Researcher: The target is a DUF4365 domain-containing protein from Gammaproteobacteria: MKPQFSEFTYGYTVVEELTRNYRFTAVPTFPTLIEEGRDGGGYDVQVEIQGLPFFLQFKRSDYLGRSNAKYHHVFGSSYYRFNLHALRHSKQHNLLIHLERCGNPVFYVAPKFHTNVELHNNYFSRSVARNSIWVAPTEIGNLPDDDEHSICFNQSESQVYFCSEPKPVEHRMSFKTDALERYVSIFKERNGYRQFHKDNWEELYDQMLYVFQKHDSLGFGKLSRYLDEDENVITKTAKLSRLAFGADMVVYES

The starting design is a 65-residue minibinder: MTEELRRVYRALMFLSLSIIRQGIDEEELRELLEIAEELLRFFNFSEEDIREILRMIEEEWERHR

This is the structural model for those sequences.
């Protein structure tokens, strides 16, 4: 059964919850309506943020509830599925893997629910993020071909599969109570603190440009006209994330 | 309008303008308007506010095309 809500609506509810309940700041990526008049009357803040940027690509989850569903015998129950963009259409999976390999937190984020009632109930009970699966691109690994692939998972996340082969995903992130703070602590220990300093923003932006150009040089040529090099580096980094990587950048406060 | 609705409105307008400025066609505009309407209905905007907001997005697209 297909989800009843858009990727955008779901993603908005995740980001809103992260900013309200989990110490994230969402970065504005484009000028306000007022900035077209050359003065940002309603929203014009040059933002200076210190923290760890996360790169989230939101997905929608299909619900497979029937006993004759393809992998019902594997899960022994209902399960969920989200799709990865086929490499023939989008280099984003390769971009996201490389971005993560450079020492950045990167996740596919997909709901463990598919109905509008469920989305509404999770949003108003502040449980959207924890009732979502968070899958790092490196946990999936390189795609074996240029076709569409998917990730299948059960509610408990005890079984997570890359369905094309099928093979288990060694899933490490669970967004349960305090898991975020533990993840950030481990990440800082492994990667050092320079990734969290404001002075690292130029390095991050340059790194992301390099990754983008390396994996999608044609896309780089097409999108470079939308990147204003005179913008605040945090803003242009968030724009690059959205335009090239298909990911929303949210910054965990240090 | 509550603070929550104001945040939704600002986020939607930011996204919509960013998409429009990339140079979208009529089909892409219709997809944007459908997503915008879905978000606004999720947060229980009034029918009058929904119509006005969708009209503003469409007018901005007309200016940019």
């Amino acid at each position: 059964m297909k989800p009843q809500f858009s990727e955008f609506t779901y993603g908005y509810t995740v980001v809103e919850e992260l900013t309200r309940n989990y110490r994230f700041t969402a970065v504005p990526t484009f000028p306000t309506l007022i900035e077209e008049g050359r003065d940002g009357g309603g929203y014009d803040v040059q933002v200076e943020i210190q923290g760890l940027p996360f790169f989230l690509q939101f997905k929608r989850s299909d619900y497979l509830g029937r006993s004759n569903a393809k992998y019902h015998h594997v899960f022994g129950s209902s399960y969920y599925r989200f799709n990865l963009h086929a490499l023939r259409h989008s280099k984003q999976h390769n971009l996201l893997i490389h971005l993560e390999r450079c020492g950045n937190p990167v996740f596919y984020v997909a709901p463990k629910f598919h109905t509008n009632v469920e989305l509404h109930n999770n949003y108003f009970s502040r449980s959207v993020a924890r009732n979502s699966i968070w899958v790092a691109p490196t946990e999936i690994g390189n795609l074996p071909d240029d076709d569409e692939h998917s990730i299948c998972f059960n509610q408990s996340e005890s079984q997570v599969y890359f369905c094309s082969e099928p093979k288990p995903v060694e899933h490490r992130m669970s967004f349960k109570t305090d898991a975020l703070e533990r993840y950030v602590s481990i990440f800082k220990e492994r990667n050092g603190y320079r990734q969290f300093h404001k002075d690292n923003w130029e390095e991050l932006y340059d790194q992301m440009l390099y990754v983008f150009q390396k994996h999608d040089s044609l896309g780089f040529g097409k999108l470079s006209r939308y990147l204003d090099e005179d913008e605040n580096v945090i803003t242009k980094t968030a724009k690059l994330s959205r335009l090239a990587f298909g990911a929303d950048m949210v910054v965990y406060e240090s | 309008m509550t603070e929550e609705l104001r945040r939704v409105y600002r986020a939607l307008m930011f996204l919509s303008l960013s998409i429009i400025r990339q140079g979208i066609d009529e089909e892409e505009l219709r997809e944007l308007l459908e997503i915008a309407e879905e978000l606004l209905r999720f947060f229980n905007f009034s029918e009058e506010d929904i119509r006005e907001i969708l009209r503003m997005i469409e007018e901005e697209w007309e200016r940019h095309r």

What does the site look like?

Modeller: The target offers aromatic side chains such as F8, Y12 and F30 among polar and charged ones such as T9, E16 and R242. All structures and binding changes here are computed predictions, not laboratory measurements. Each candidate is built from and compared with the reference, the best design so far.

Researcher: The starting design has no reliable pose, so the contacts of its L15, in helix 1, are unknown. Does L15Y make the association less stable?

Modeller: No, the predicted association becomes more stable, and this becomes the reference. Y15 rests against target F8 and R242, whose flat groups may suit an aromatic ring.

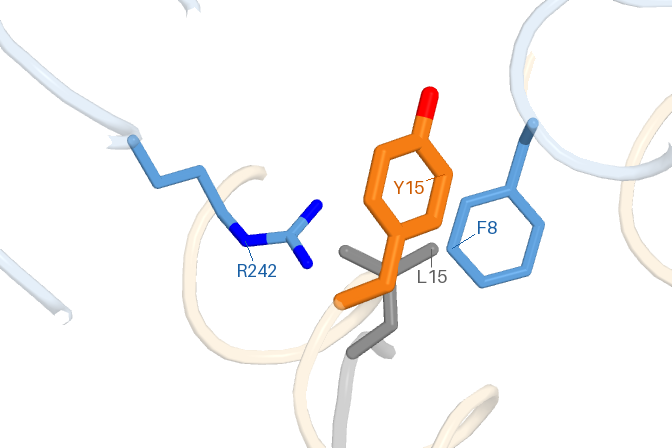
L15Y beside target F8 and R242, with the old side chain gray, the new one orange and target residues blue. In every panel, a dashed line is a polar contact in that particular model; the description keeps to bonds found in a majority of the models.

Researcher: Binder F14, in helix 1, lies against target F30. What is the expected outcome of F14D?

Modeller: Probably greatly improved binding, and the substitution is kept. D14 contacts target P28 and T29, hydrogen-bonds to the T29 side chain and the backbone of T29 and F30, and forms a salt bridge with R242. The carboxylate apparently satisfies polar groups that phenylalanine cannot.

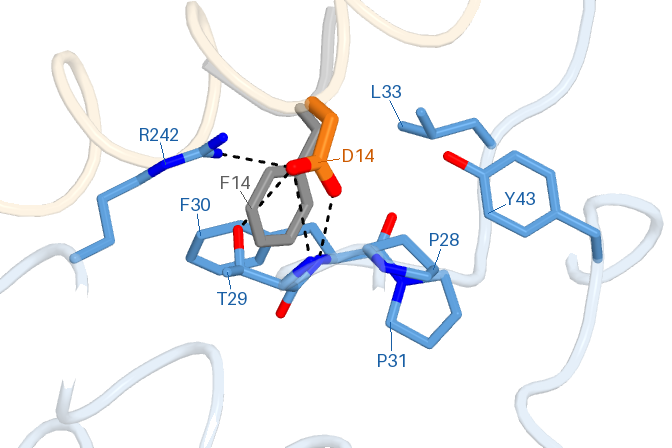
F14D among target P28, T29, F30 and R242.

Researcher: Binder E38, in helix 2, touches target F5 and S6 and hydrogen-bonds to S6 and T9. Would E38T disrupt binding?

Modeller: Yes, predicted binding is severely disrupted, so E38 stays. T38 only grazes target T9, although binder I35 gains contact with target S6. Threonine is probably too short to make those hydrogen bonds.

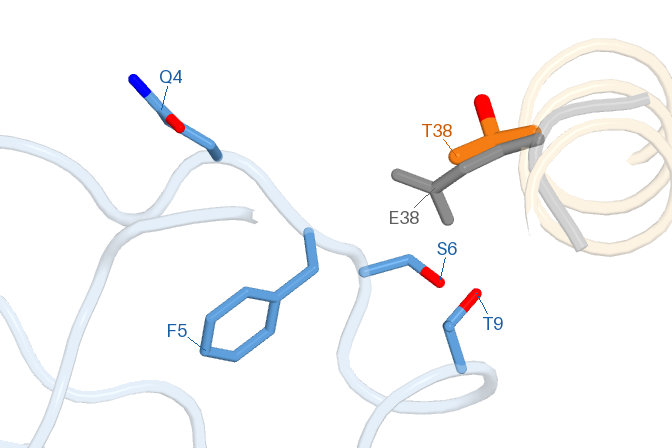
E38T beside target F5, S6 and T9.

Researcher: Binder R7, in helix 1, forms a salt bridge with target E16 and lies against the like-charged R20. Does R7H make the association less stable?

Modeller: Yes, much less stable in the prediction, so R7 stays. H7 hydrogen-bonds to target E16 and R20, but the salt bridge is gone. Losing the charge may matter, though the pose also changes, which clouds the cause.

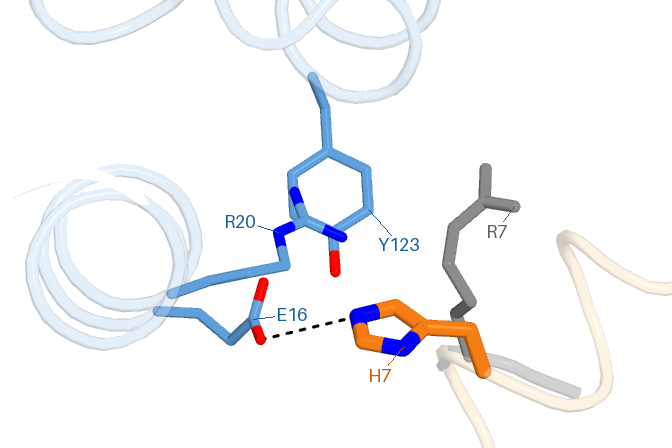
R7H near target E16, R20 and Y123, with the old binder laid onto the new pose.

Researcher: Binder R63, in helix 3, has no lasting target contact. What is expected of R63W?

Modeller: Probably unchanged binding, so the reference stands. W63 finds no steady partner either, and the contacts that shift elsewhere bring no apparent net benefit.

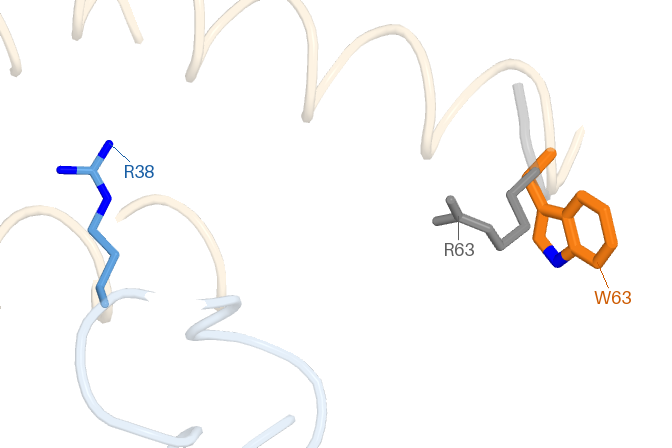
R63W with target R38.

Researcher: Binder Y9, in helix 1, touches target I34. Would Y9V together with R63Y disrupt binding?

Modeller: No, modelled binding looks undisturbed, and neither is kept. Neither new residue steadily engages the target, suggesting that the Y9 contact is dispensable.

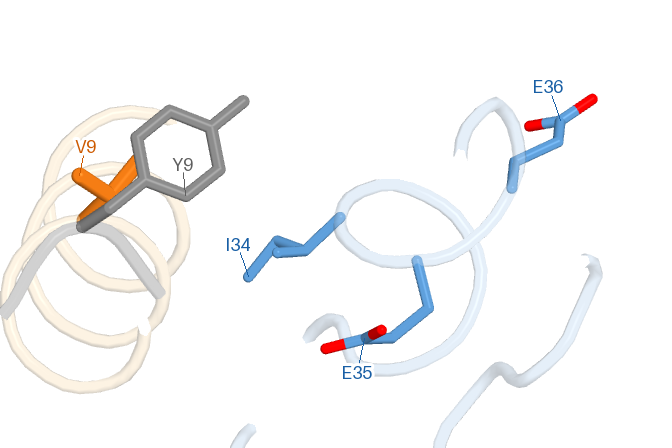
Y9V near target I34, E35 and E36.

Researcher: Binder R21, in helix 1, touches target F30, while binder L39, in helix 2, meets target F8, T9 and Y12. Do R21V and L39A together make the association less stable?

Modeller: No, it is predicted to become more stable, and both enter the reference. V21 contacts target F30 and Y226, while A39 keeps only target F8. Binder A11 and L12 now reach target F8, and binder S18 reaches target R242, though binder R7, I35 and E38 lose some packing. Valine may suit the aromatic patch, and alanine may let helix 1 settle closer, but neither can be credited alone.

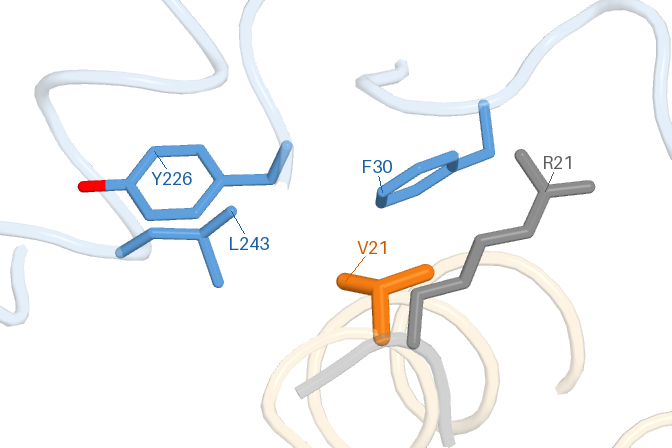
R21V beside target F30, Y226 and L243.

Researcher: Binder M56, in helix 3, just brushes target R38. What is the expected outcome of M56E?

Modeller: Probably unchanged binding, so M56 stays. Despite its opposite charge, E56 does not pair steadily with target R38. The original contact probably contributes little.

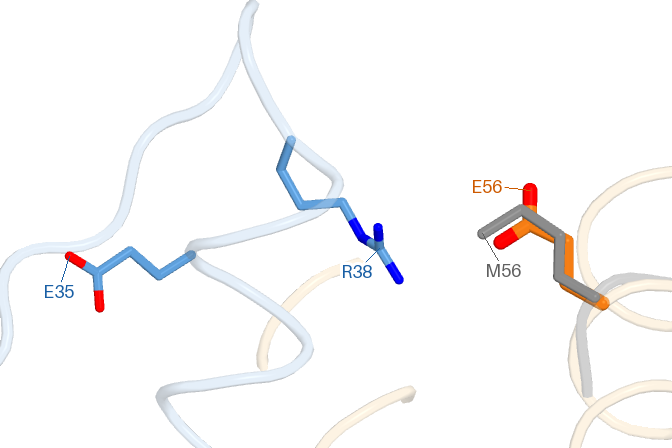
M56E near target E35 and R38.

Researcher: In helix 2, binder E38 hydrogen-bonds to target S6 and T9, and binder F43 nestles among target T9, Y12, T13 and Y123. Would E38Y with F43L disrupt binding?

Modeller: Yes, predicted binding is weakened, and both are dropped. Y38 touches target F5, T9 and N116 and hydrogen-bonds to N116, but glutamate's bonds are lost. L43 retains only target Y12 and Y123. Either loss could be responsible, and contacts shift elsewhere too.

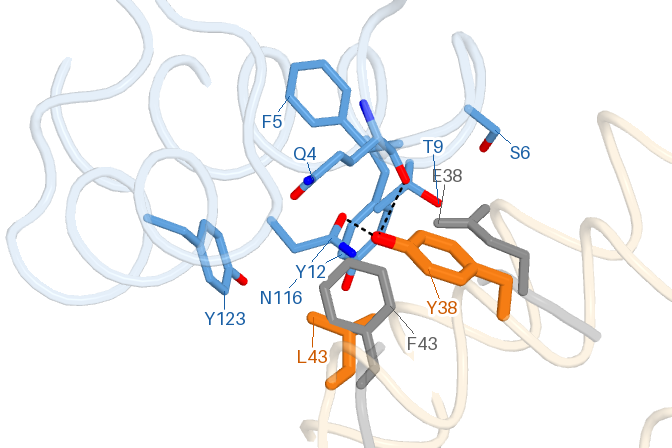
E38Y and F43L among target F5, S6, T9, Y12, N116 and Y123.

Researcher: Binder L17, in helix 1, rests on target F30 and L33, while binder E52, in helix 3, has no steady target partner. Do L17K and E52P make the association less stable?

Modeller: No, computed stability is about the same, and the reference stands. K17 keeps both contacts, probably through its hydrocarbon stem. P52 stays off the target, with no evident cost despite proline's tendency to break helices.

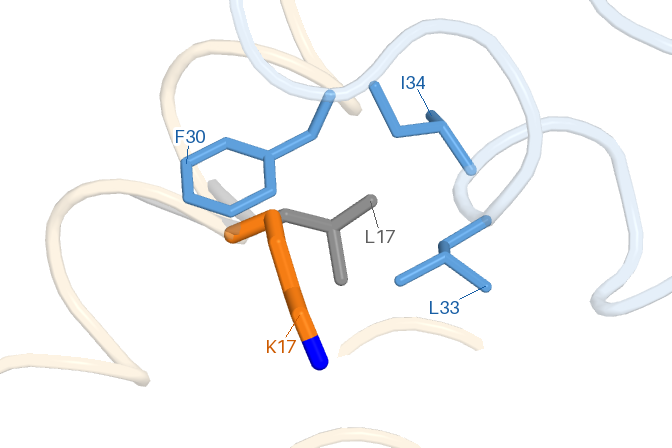
L17K beside target F30, L33 and I34.

Researcher: What is expected if that same leucine on target F30 and L33 turns aromatic, with L17F?

Modeller: Probably unchanged binding, so L17 stays. F17 keeps both contacts and adds target I34, which binder M13 loses. This patch seems to accept various side chains with enough nonpolar surface.

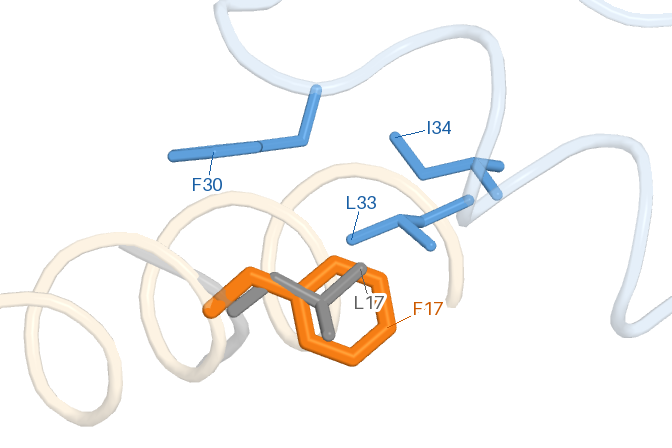
L17F beside target F30, L33 and I34.

Researcher: In the current reference, binder Y9 leans on target D39. Would Y9L disrupt binding?

Modeller: No, predicted binding looks undisturbed, and Y9 stays. L9 makes no lasting contact, and binder M13 loses target I34, so both interactions seem peripheral.

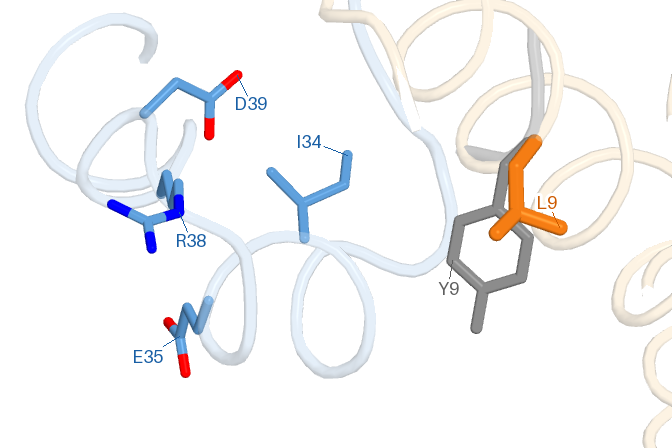
Y9L near target I34, E35, R38 and D39.

Researcher: Does Y9H, replacing that same ring on target D39, make the association less stable?

Modeller: No, modelled stability is about the same, and the reference holds. Like valine and leucine, histidine has no steady target partner, which again suggests that this position contributes little.

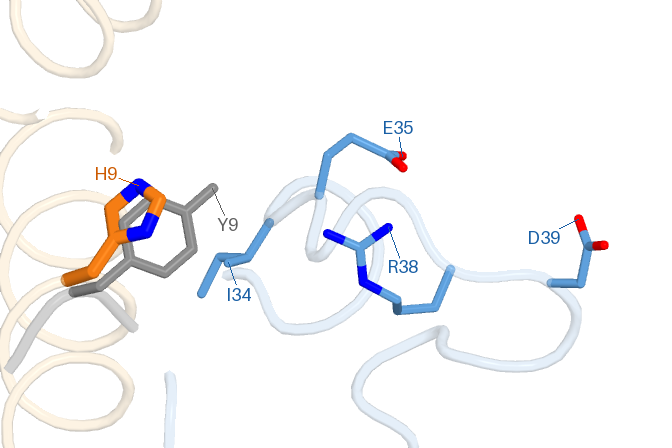
Y9H near target I34, E35, R38 and D39.

Researcher: Binder G23, in a loop, grazes target R225. What is the expected outcome of G23E?

Modeller: Probably unchanged binding, so G23 stays. E23 forms a salt bridge with target R225, and binder V21 gains a backbone hydrogen bond to target Y226. Competition from water may leave these bonds little net value.

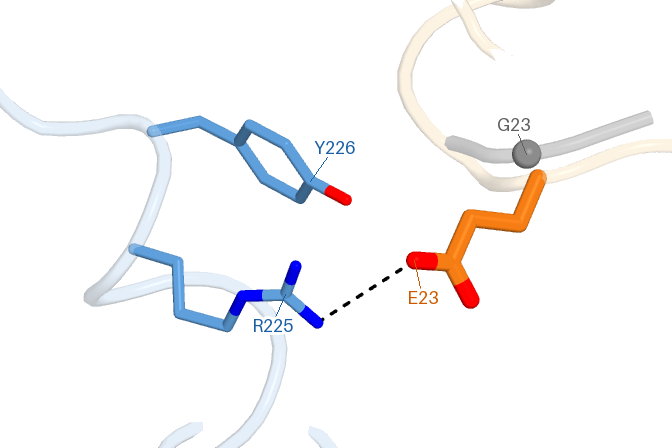
G23E beside target R225 and Y226.

Researcher: Binder E52 makes no lasting target contact. Would E52L disrupt binding?

Modeller: No, computed binding looks undisturbed, and E52 stays. Leucine, like proline, remains unengaged, presumably because the position lies outside the interface.

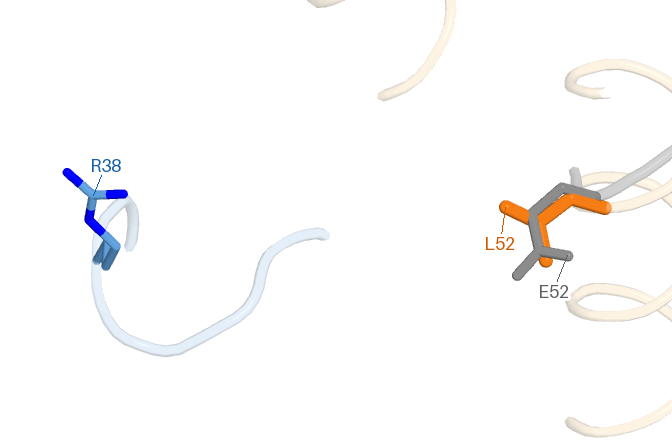
E52L with target R38.

Researcher: Does M56D, where the binder's methionine brushes target R38, make the association less stable?

Modeller: No, predicted stability is about the same, so it is not kept. D56 forms a salt bridge with target R38, and binder R7 and V21 gain contacts. The contacts do not explain why no benefit follows.

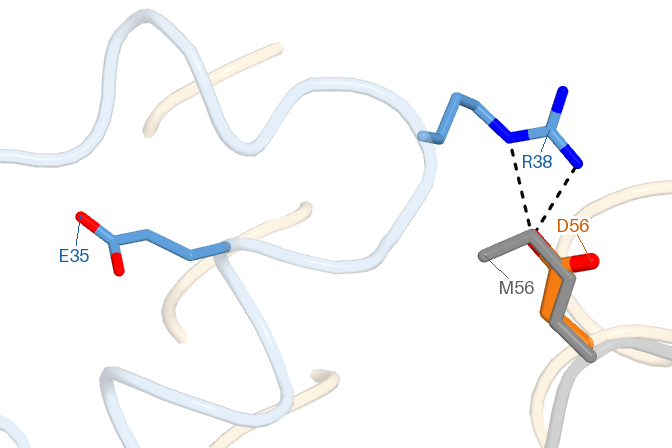
M56D near target E35 and R38.

Researcher: Which candidate is best overall?

Modeller: The one carrying L15Y, F14D, R21V and L39A. It has a confidently modelled interface and is predicted to bind far better than the start: MTEELRRVYRALMDYSLSIIVQGIDEEELRELLEIAEEALRFFNFSEEDIREILRMIEEEWERHR

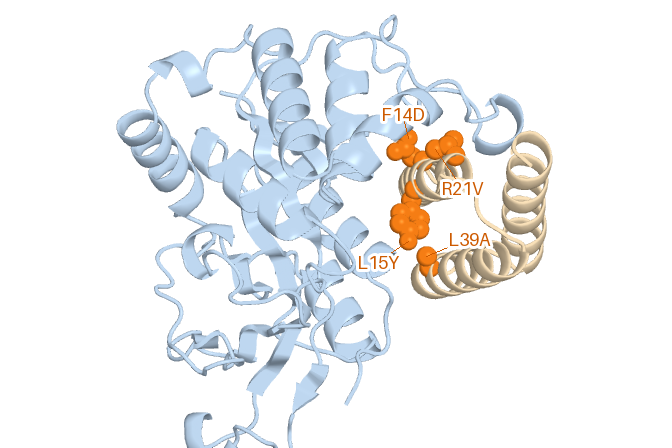
The whole final complex, with the target pale blue, the binder pale orange and side chains that differ from the start as orange spheres.

Researcher: What does this target want from a binder?

Modeller: The predictions favor an interface carried by helices 1 and 2. On helix 1, they favor aspartate at 14 for target T29, R242 and the F30 backbone, tyrosine at 15 against target F8, and arginine at 7 paired with target E16. On helix 2, they favor glutamate at 38, long enough to reach target S6 and T9.

Valine at binder position 21 and a small alanine at 39 are favored as a pair. Phenylalanine at 43 fills the patch around target Y12 and Y123, though its contribution is not isolated.

The predictions argue against phenylalanine at binder position 14, histidine at 7, threonine at 38, and E38Y combined with F43L. Binder positions 9, 17, 23, 52, 56 and 63 tolerate the substitutions tried, but extra salt bridges at 23 or 56 bring no expected gain.